Substitutions in a nanobody designed against Braconidae acylphosphatase

The target was acylphosphatase from Braconidae: MQNNIGLDFEVFGRVQGVFFRKYTQKKAEELFIKGWCMNTKEGSVVGRLEGDKQKIEEMKEWLRVTGSPQSSIVDVKFKNEQIIDKINYPNFAIKK

The starting nanobody, numbered sequentially along its chain, was: EVQLVESGGGLVQAGGSLRLSCVASGITISDNALAWYRQPPGNERDWVATIVEDDTVYADSVKGRFTVSRDNAKNTLYLQMNSLEPEDTATYYCWDYASSIWGQGTLVTVSS

Predicted structure:
């Protein structure tokens, strides 16, 4: 049985100006995860992830402990996680 | 302090239309990613639509019937709901990705 998972996220720390969104996009593409990410005015990165359940768990771990090489992740929050019927995004996009 | 206040809900017959509003304070609607969610009675909160920059994305269940728009002068997000069906009955919430703030919701009831 194939279950797609959708969720929202926010990553806190030194995560702007360190290519975090670009590496997030690359990692999402490797895991066939769709969605988007965006810098906030408060210095965090927010976004949406949609993909296969197992790949989503890999992505969550990457966002907790790895991030981009120059980043320093203090915390990450995942919200609104649920099973979804289908993927709603055609790719993983970086938003300004 | 960030606040989101939804309004415009009510009782409507199947096939009808409603427009929901979400008035924001403490954030600028044009600078933020925002979404509409809904919670049907006795069920989990379901995603409806997201607007980020000028891009809008809709759940399949509402695509073609619902439209998200913004009025930046009024700092207000809208959800235009057309061709309403009984399964659209829910409390509708707006959501701000950056602050993680929900509004208090507005109830939409669609009668057959």
């Amino acid at each position: 049985m194939q279950n797609n998972i959708g969720l929202d996220f926010e990553v806190f720390g030194r995560v702007q100006g360190v290519f975090f969104r670009k590496y997030t996009q690359k990692k999402a593409e490797e895991l066939f995860i769709k969605g988007w990410c965006m810098n906030t005015k408060e210095g965090s990165v927010v976004g949406r992830l949609e993909g296969d359940k197992q790949k989503i768990e890999e992505m969550k771990e990457w966002l907790r402990v790895t991030g981009s090489p120059q980043s320093s992740i203090v915390d990450v929050k995942f919200k609104n996680e649920q099973i979804i019927d289908k993927i709603n995004y055609p790719n993983f996009a970086i938003k300004k | 302090e960030v606040q989101l206040v939804e309004s415009g809900g009510g009782l409507v017959q199947a096939g009808g239309s409603l427009r929901l509003s979400c008035v924001a304070s403490g954030i600028t609607i044009s600078d933020n990613a925002l979404a509409w969610y809904r919670q049907p009675p006795g069920n989990e909160r379901d995603w409806v639509a997201t607007i980020v920059e000028d891009d809008t994305v809709y759940a399949d269940s509402v695509k073609g019937r619902f439209t998200v728009s913004r009025d930046n002068a009024k700092n207000t997000l809208y959800l235009q709901m057309n061709s309403l069906e009984p399964e659209d009955t829910a409390t509708y919430y707006c959501w701000d990705y950056a602050s993680s703030i929900w509004g208090q919701g507005t109830l939409v009831t669609v009668s057959s």

All structures and outcomes were computed by structure prediction, and none was measured in an assay.

Round 1 tested Ala98Arg in the binder's CDR3, where alanine rested against target Thr40. The predicted interaction suffered relative to the starting design. The variant could not be placed with confidence, so its contacts gave no explanation, although the long arginine may have been hard to accommodate.

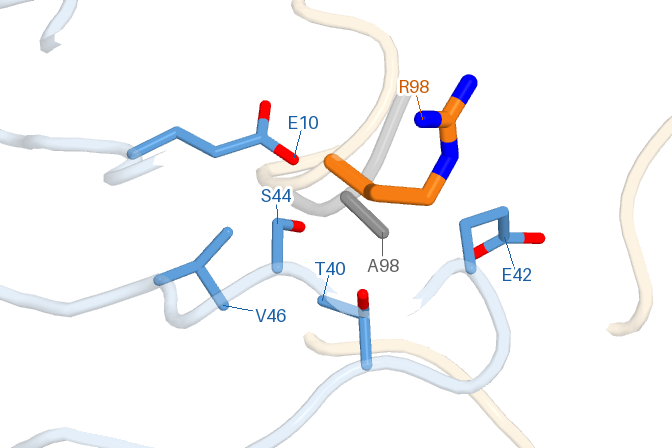
Ala98Arg near target Glu10, Thr40 and Glu42, with the old side chain gray, the new one orange and target residues blue. The close-ups each come from a single predicted structure, whose polar contacts are dashed; some don't hold up in repeat predictions, and the text doesn't count them.

Round 2 combined Val52Tyr/Ser100Leu. In CDR2, Val52 lay against target Trp36 and Lys95; in CDR3, Ser100 touched and hydrogen-bonded to target Lys79. The variant was expected to bind less avidly than the starting design. Its pose was uncertain, and neither substitution could be blamed alone.

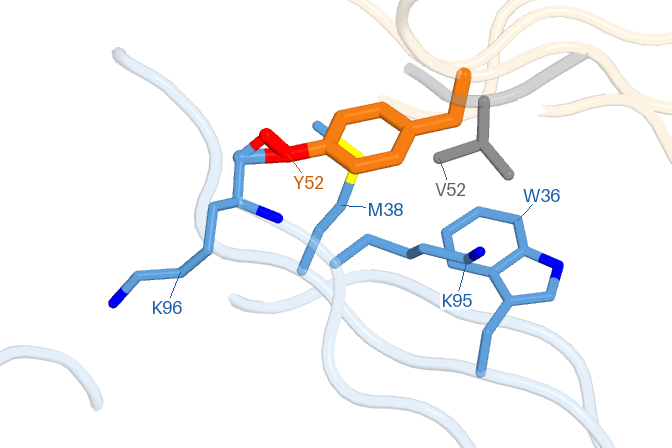
Val52Tyr near target Trp36 and Lys95.

Round 3 tried Val57Ile in CDR2, where valine contacted target Asn88 and Tyr89. The variant and the starting design were predicted to bind about equally. Isoleucine kept the same partners, suggesting that its extra methyl group fitted but added little. Valine was retained.

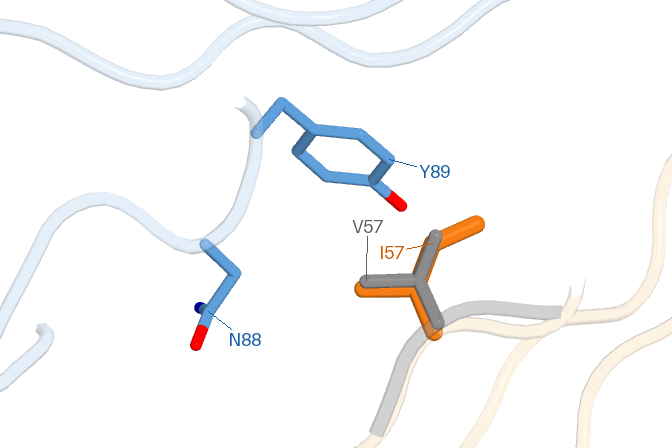
Val57Ile beside target Asn88 and Tyr89.

Round 4 replaced the alanine next to target Thr40 through Ala98His. Next to the starting design, the variant bound about equally well in the model. Histidine hydrogen-bonded to target Glu10, Glu42 and Ser44 and kept the Thr40 contact, while binder Glu53 reached target Lys96. The new bonds may only have offset those lost to water, and alanine stayed.

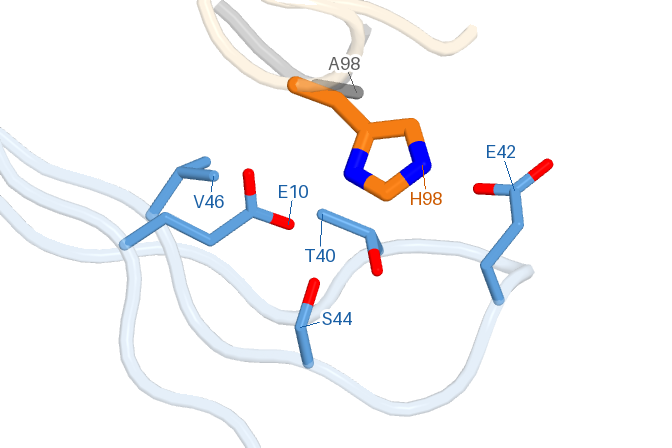
Ala98His among target Glu10, Thr40, Glu42 and Ser44.

Round 5 paired Asp55Gln/Tyr97Phe. Asp55 in CDR2 formed a salt bridge with target Lys95, and Tyr97 in CDR3 sat against target Asp8 and Trp36. The predicted interaction benefited, and this variant became the best design so far. Gln55 hydrogen-bonded to Lys95 and touched target Tyr89. Phe97 added target Val46 to its partners, while binder Ser100 stopped packing against Lys79. Removing the hydroxyl may have suited the nonpolar Trp36 and Val46, but the two substitutions were not separated.

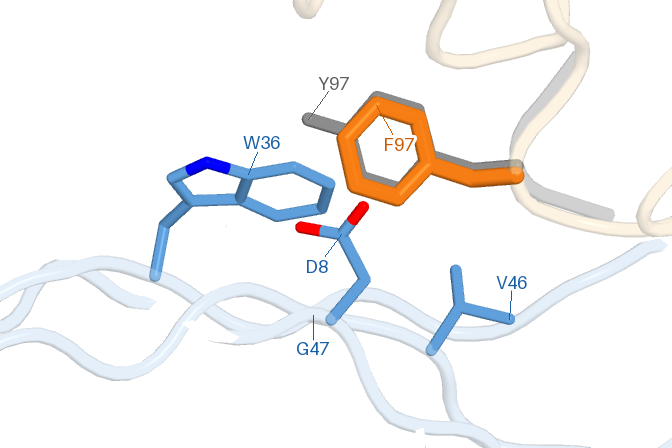
Tyr97Phe beside target Asp8, Trp36 and Val46.

Round 6 introduced Val57Gly, removing a side chain that leaned on target Tyr89. The variant was expected to bind far less avidly than the best design so far, and no reliable pose emerged. Since isoleucine had been tolerated, the position probably needed nonpolar bulk or a backbone stiffer than glycine provides.

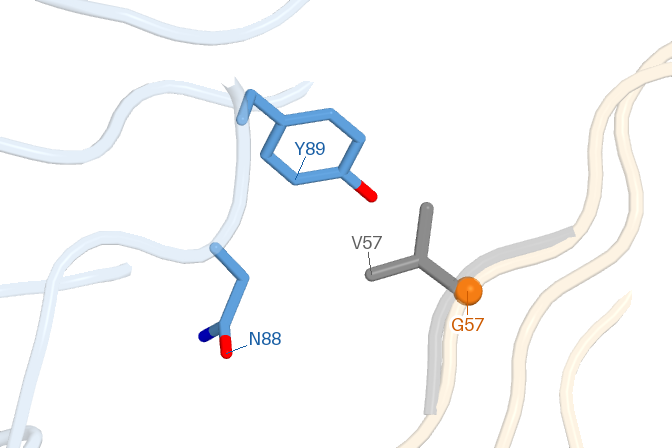
Val57Gly near target Asn88 and Tyr89, with the variant laid onto the earlier pose.

Round 7 tested Ser99His at a CDR3 position with no consistent target contact. The variant was predicted to bind tighter than the best design so far and replaced it. His99 hydrogen-bonded to target Glu42, probably because the longer side chain could reach the carboxylate. Binder Trp95 also gained a hydrogen bond to target Asp8, and binder Trp47 a backbone bond to target Gln82.

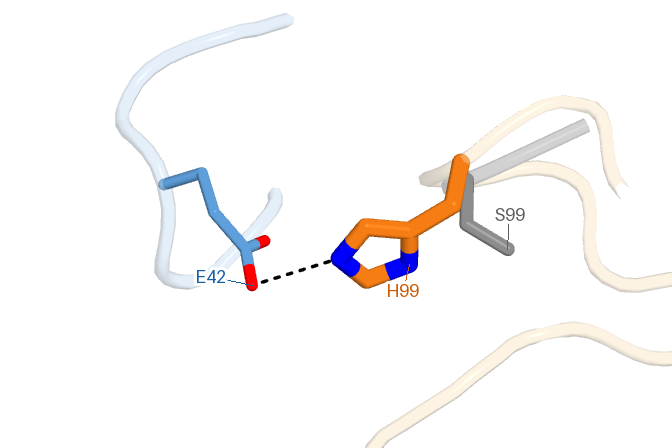
Ser99His beside target Glu42.

Round 8 tried Val52Ile at the contact with target Trp36 and Lys95. Next to the best design so far, the variant bound worse in the model. Isoleucine touched the same residues, so the contacts did not explain the loss; the space may have been too tight for another methyl group.

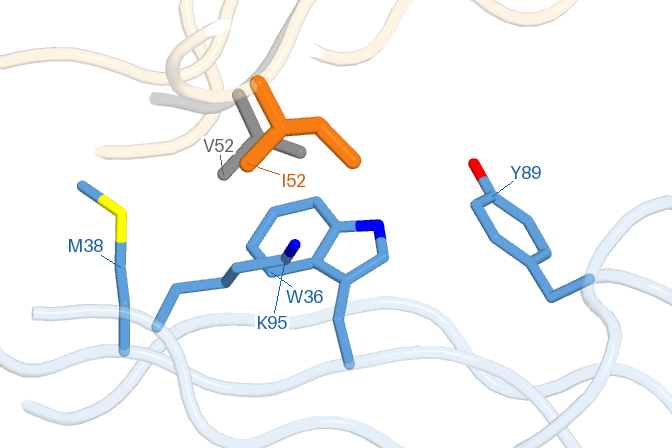
Val52Ile beside target Trp36 and Lys95.

Round 9 introduced Ser100Phe, where serine now only grazed target Glu10 and Lys79. The predicted interaction benefited, and the substitution was carried forward. The ring lay across target Phe9, Glu10, Lys77, Phe78 and Lys79, probably covering strand surface and lysine carbon chains that serine had left exposed. Binder Tyr37 gained a hydrogen bond to target Asn80, while the bond from Trp47 to Gln82 disappeared.

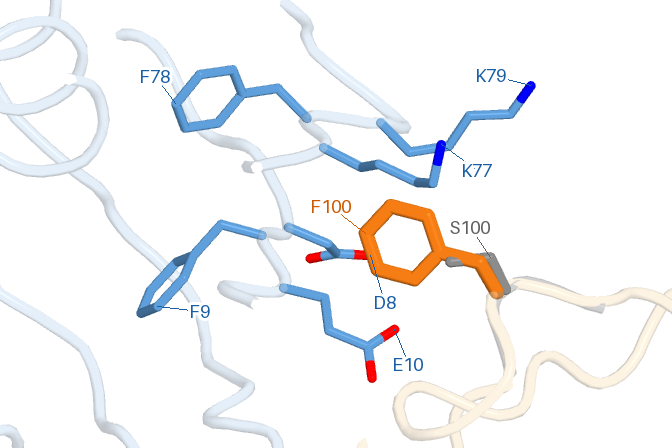
Ser100Phe against target Phe9, Glu10, Lys77, Phe78 and Lys79.

Round 10 combined Asp31Ser/Phe97Glu. Asp31 in CDR1 formed a salt bridge with target Lys41, and Phe97 contacted target Asp8, Trp36 and Val46. The variant was expected to bind far less avidly than the best design so far and had no dependable pose. Losing the salt bridge and placing an acid beside Asp8 could both have contributed.

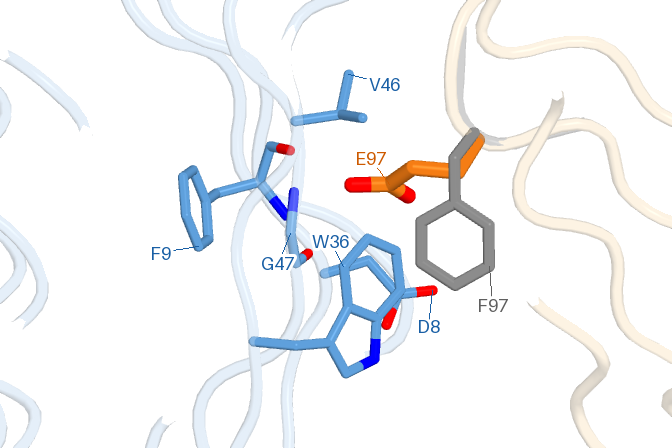
Phe97Glu near target Asp8, Trp36 and Val46, with the variant laid onto the earlier pose.

Round 11 altered the partner of target Lys41 alone, through Asp31Gly. Predicted binding was weaker than for the best design so far. Glycine merely brushed target Met38. Binder Ser30 gained a backbone hydrogen bond to Lys41 and His99 settled against target Glu42, but these apparently did not make up for the lost charge pair.

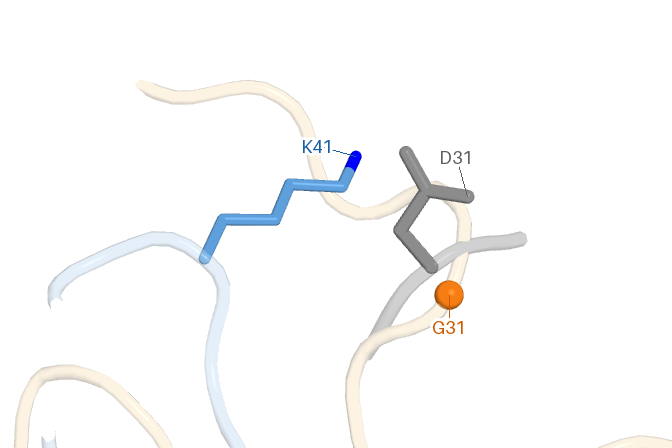
Asp31Gly near target Lys41.

Round 12 tested Phe97Leu at the contact with target Asp8, Trp36 and Val46. Next to the best design so far, the variant bound worse in the model. Leucine no longer reached Val46, suggesting that it filled the site less well than a ring. Binder Tyr37, Asp46 and Ala98 lost contacts with target Asp8, Gln82 and Thr40, respectively, although binder Glu53 gained a salt bridge to Lys95 and Phe100 reached Asp8.

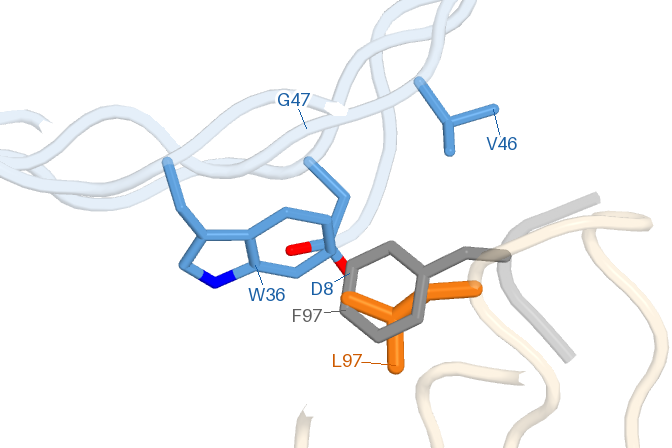
Phe97Leu beside target Asp8, Trp36 and Val46.

Round 13 tried Tyr58Pro in CDR2, where tyrosine made only marginal contact with target Asn88. The predicted interaction suffered relative to the best design so far. Proline was similarly peripheral, but neighboring Val57 lost its contact with Asn88, perhaps because proline distorted the binder's backbone.

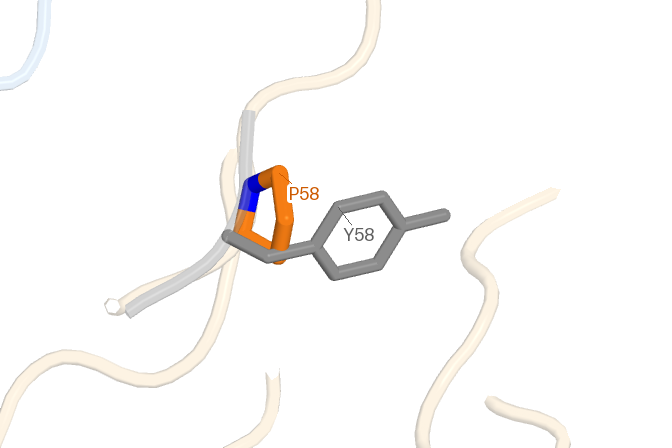
Tyr58Pro, with no target residue close enough to be drawn.

Round 14 paired Ala33Phe/Val52Tyr. Ala33 in CDR1 touched target Trp36 and Met38, and Val52 touched Trp36 and Lys95. The variant was expected to bind far less avidly than the best design so far and could not be positioned reliably. Two large rings probably crowded Trp36, though their separate effects were unknown.

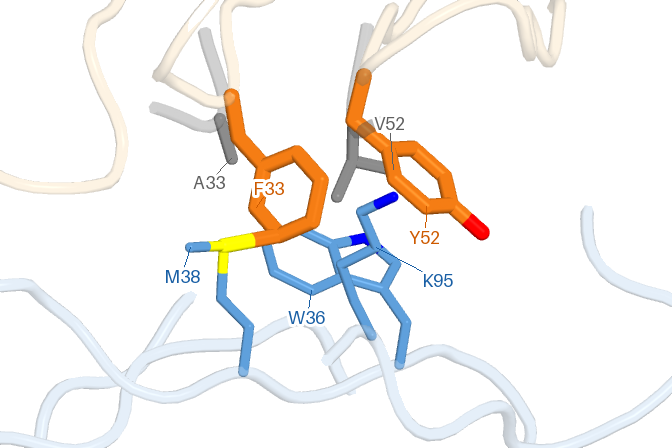
Ala33Phe/Val52Tyr near target Trp36, Met38 and Lys95.

Round 15 combined Val52Thr/Phe100Lys, altering the valine against target Trp36 and Lys95 and the ring over target Phe9, Glu10 and Lys77 to Lys79. Predicted binding was far weaker than for the best design so far, with an uncertain pose. Threonine brought a hydroxyl to a nonpolar contact, and lysine brought positive charge near target lysines; either could have been responsible.

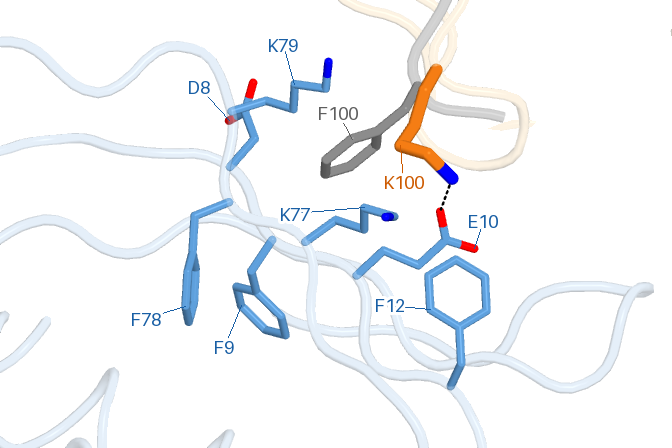
Phe100Lys near target Phe9, Glu10, Lys77 and Lys79.

Round 16 introduced Phe97Gly, deleting the ring that met target Asp8, Trp36 and Val46. Next to the best design so far, the variant bound far worse in the model and lacked a trustworthy pose. Together with the milder loss for leucine, this suggested that the site needed to be filled.

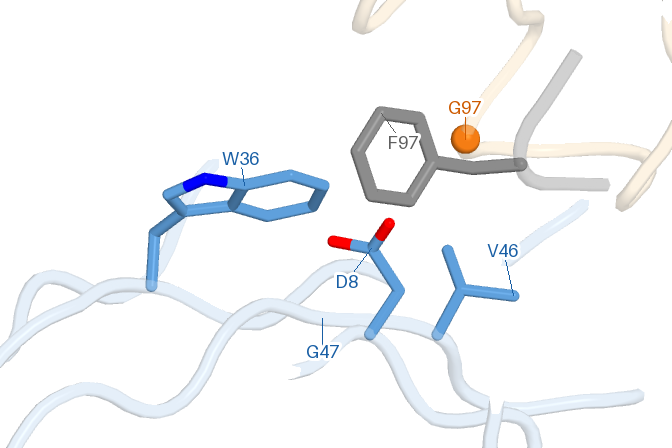
Phe97Gly near target Asp8, Trp36 and Val46.

Round 17 tested Thr50Asn in CDR2, where threonine lightly touched target Trp36 and Tyr89. The predicted interaction suffered greatly relative to the best design so far. Asn50 hydrogen-bonded to Tyr89 and binder Tyr37 to target Arg48, so the contacts did not account for the loss. An amide may have been costly to bury beside these aromatic residues.

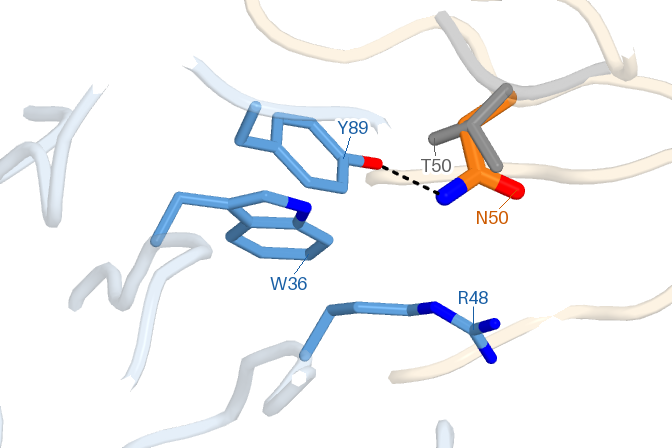
Thr50Asn near target Trp36, Arg48 and Tyr89.

Round 18 tried Val52Trp, again facing target Trp36 and Lys95. The variant was expected to bind far less avidly than the best design so far. Tryptophan kept both partners, but binder Glu53 lost its contacts with target Lys95 and Lys96, and Val57 lost Asn88. The large ring probably pushed CDR2 away, consistent with the tight fit inferred from isoleucine.

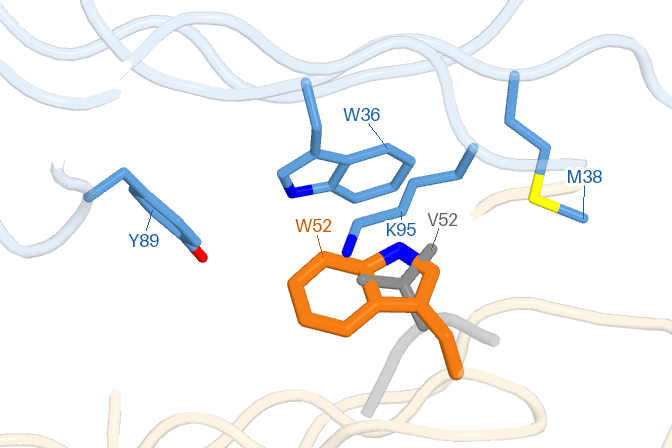
Val52Trp near target Trp36, Met38, Tyr89 and Lys95.

Round 19 introduced Ile29Glu at a CDR1 position without a lasting target contact. The variant was predicted to bind tighter than the best design so far and was kept. Glu29 took over the contact and salt bridge with target Lys41 from binder Asp31. Binder Asn32 gained a hydrogen bond to the backbone of target Lys96 and Phe100 reached Asp8, while Tyr37 lost its bond to Asp8. Glutamate may have met Lys41 from an angle that let the loop sit better.

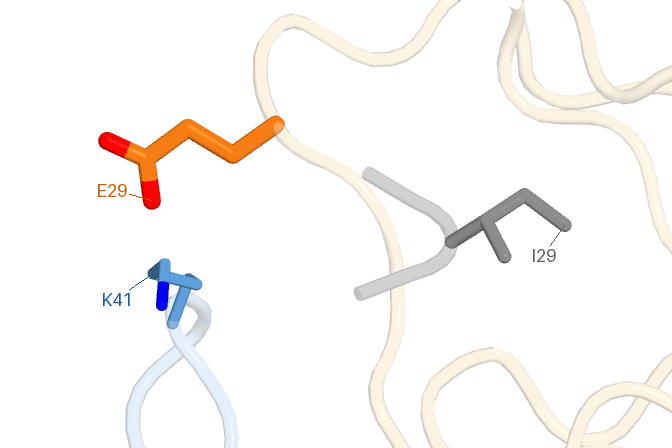
Ile29Glu beside target Lys41, with the old binder laid onto the new pose.

The best design overall carried Ile29Glu/Asp55Gln/Tyr97Phe/Ser99His/Ser100Phe. It had a confidently modelled interface and was predicted to bind far better than the starting design.

Its sequence was: EVQLVESGGGLVQAGGSLRLSCVASGITESDNALAWYRQPPGNERDWVATIVEDQTVYADSVKGRFTVSRDNAKNTLYLQMNSLEPEDTATYYCWDFAHFIWGQGTLVTVSS

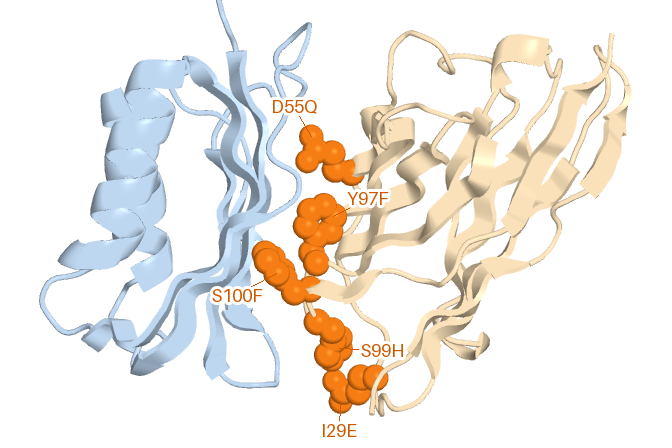
The final complex, with the target pale blue, the binder pale orange and side chains that differ from the start as orange spheres.

Overall, the predictions favored close nonpolar packing on the target's strands, with phenylalanine at binder position 97 against Trp36 and at 100 over Phe9, Lys77 and Lys79. Target Trp36 was also met by binder Ala33 and Val52, and Tyr89 by valine or isoleucine at 57. Around these, the favored partners were a CDR1 acid for target Lys41, histidine at 99 for Glu42, and polar residues at 53 and 55 for Lys95 and Lys96. Framework contacts, including binder Asp60 with target Lys86 and Arg45 with Gln82, persisted but were not tested.

The predictions argued against enlarging Val52, shrinking Phe97, removing the acid facing Lys41, and placing asparagine at 50, glycine at 57, proline at 58 or arginine at 98. Added hydrogen bonds alone did not guarantee better predicted binding.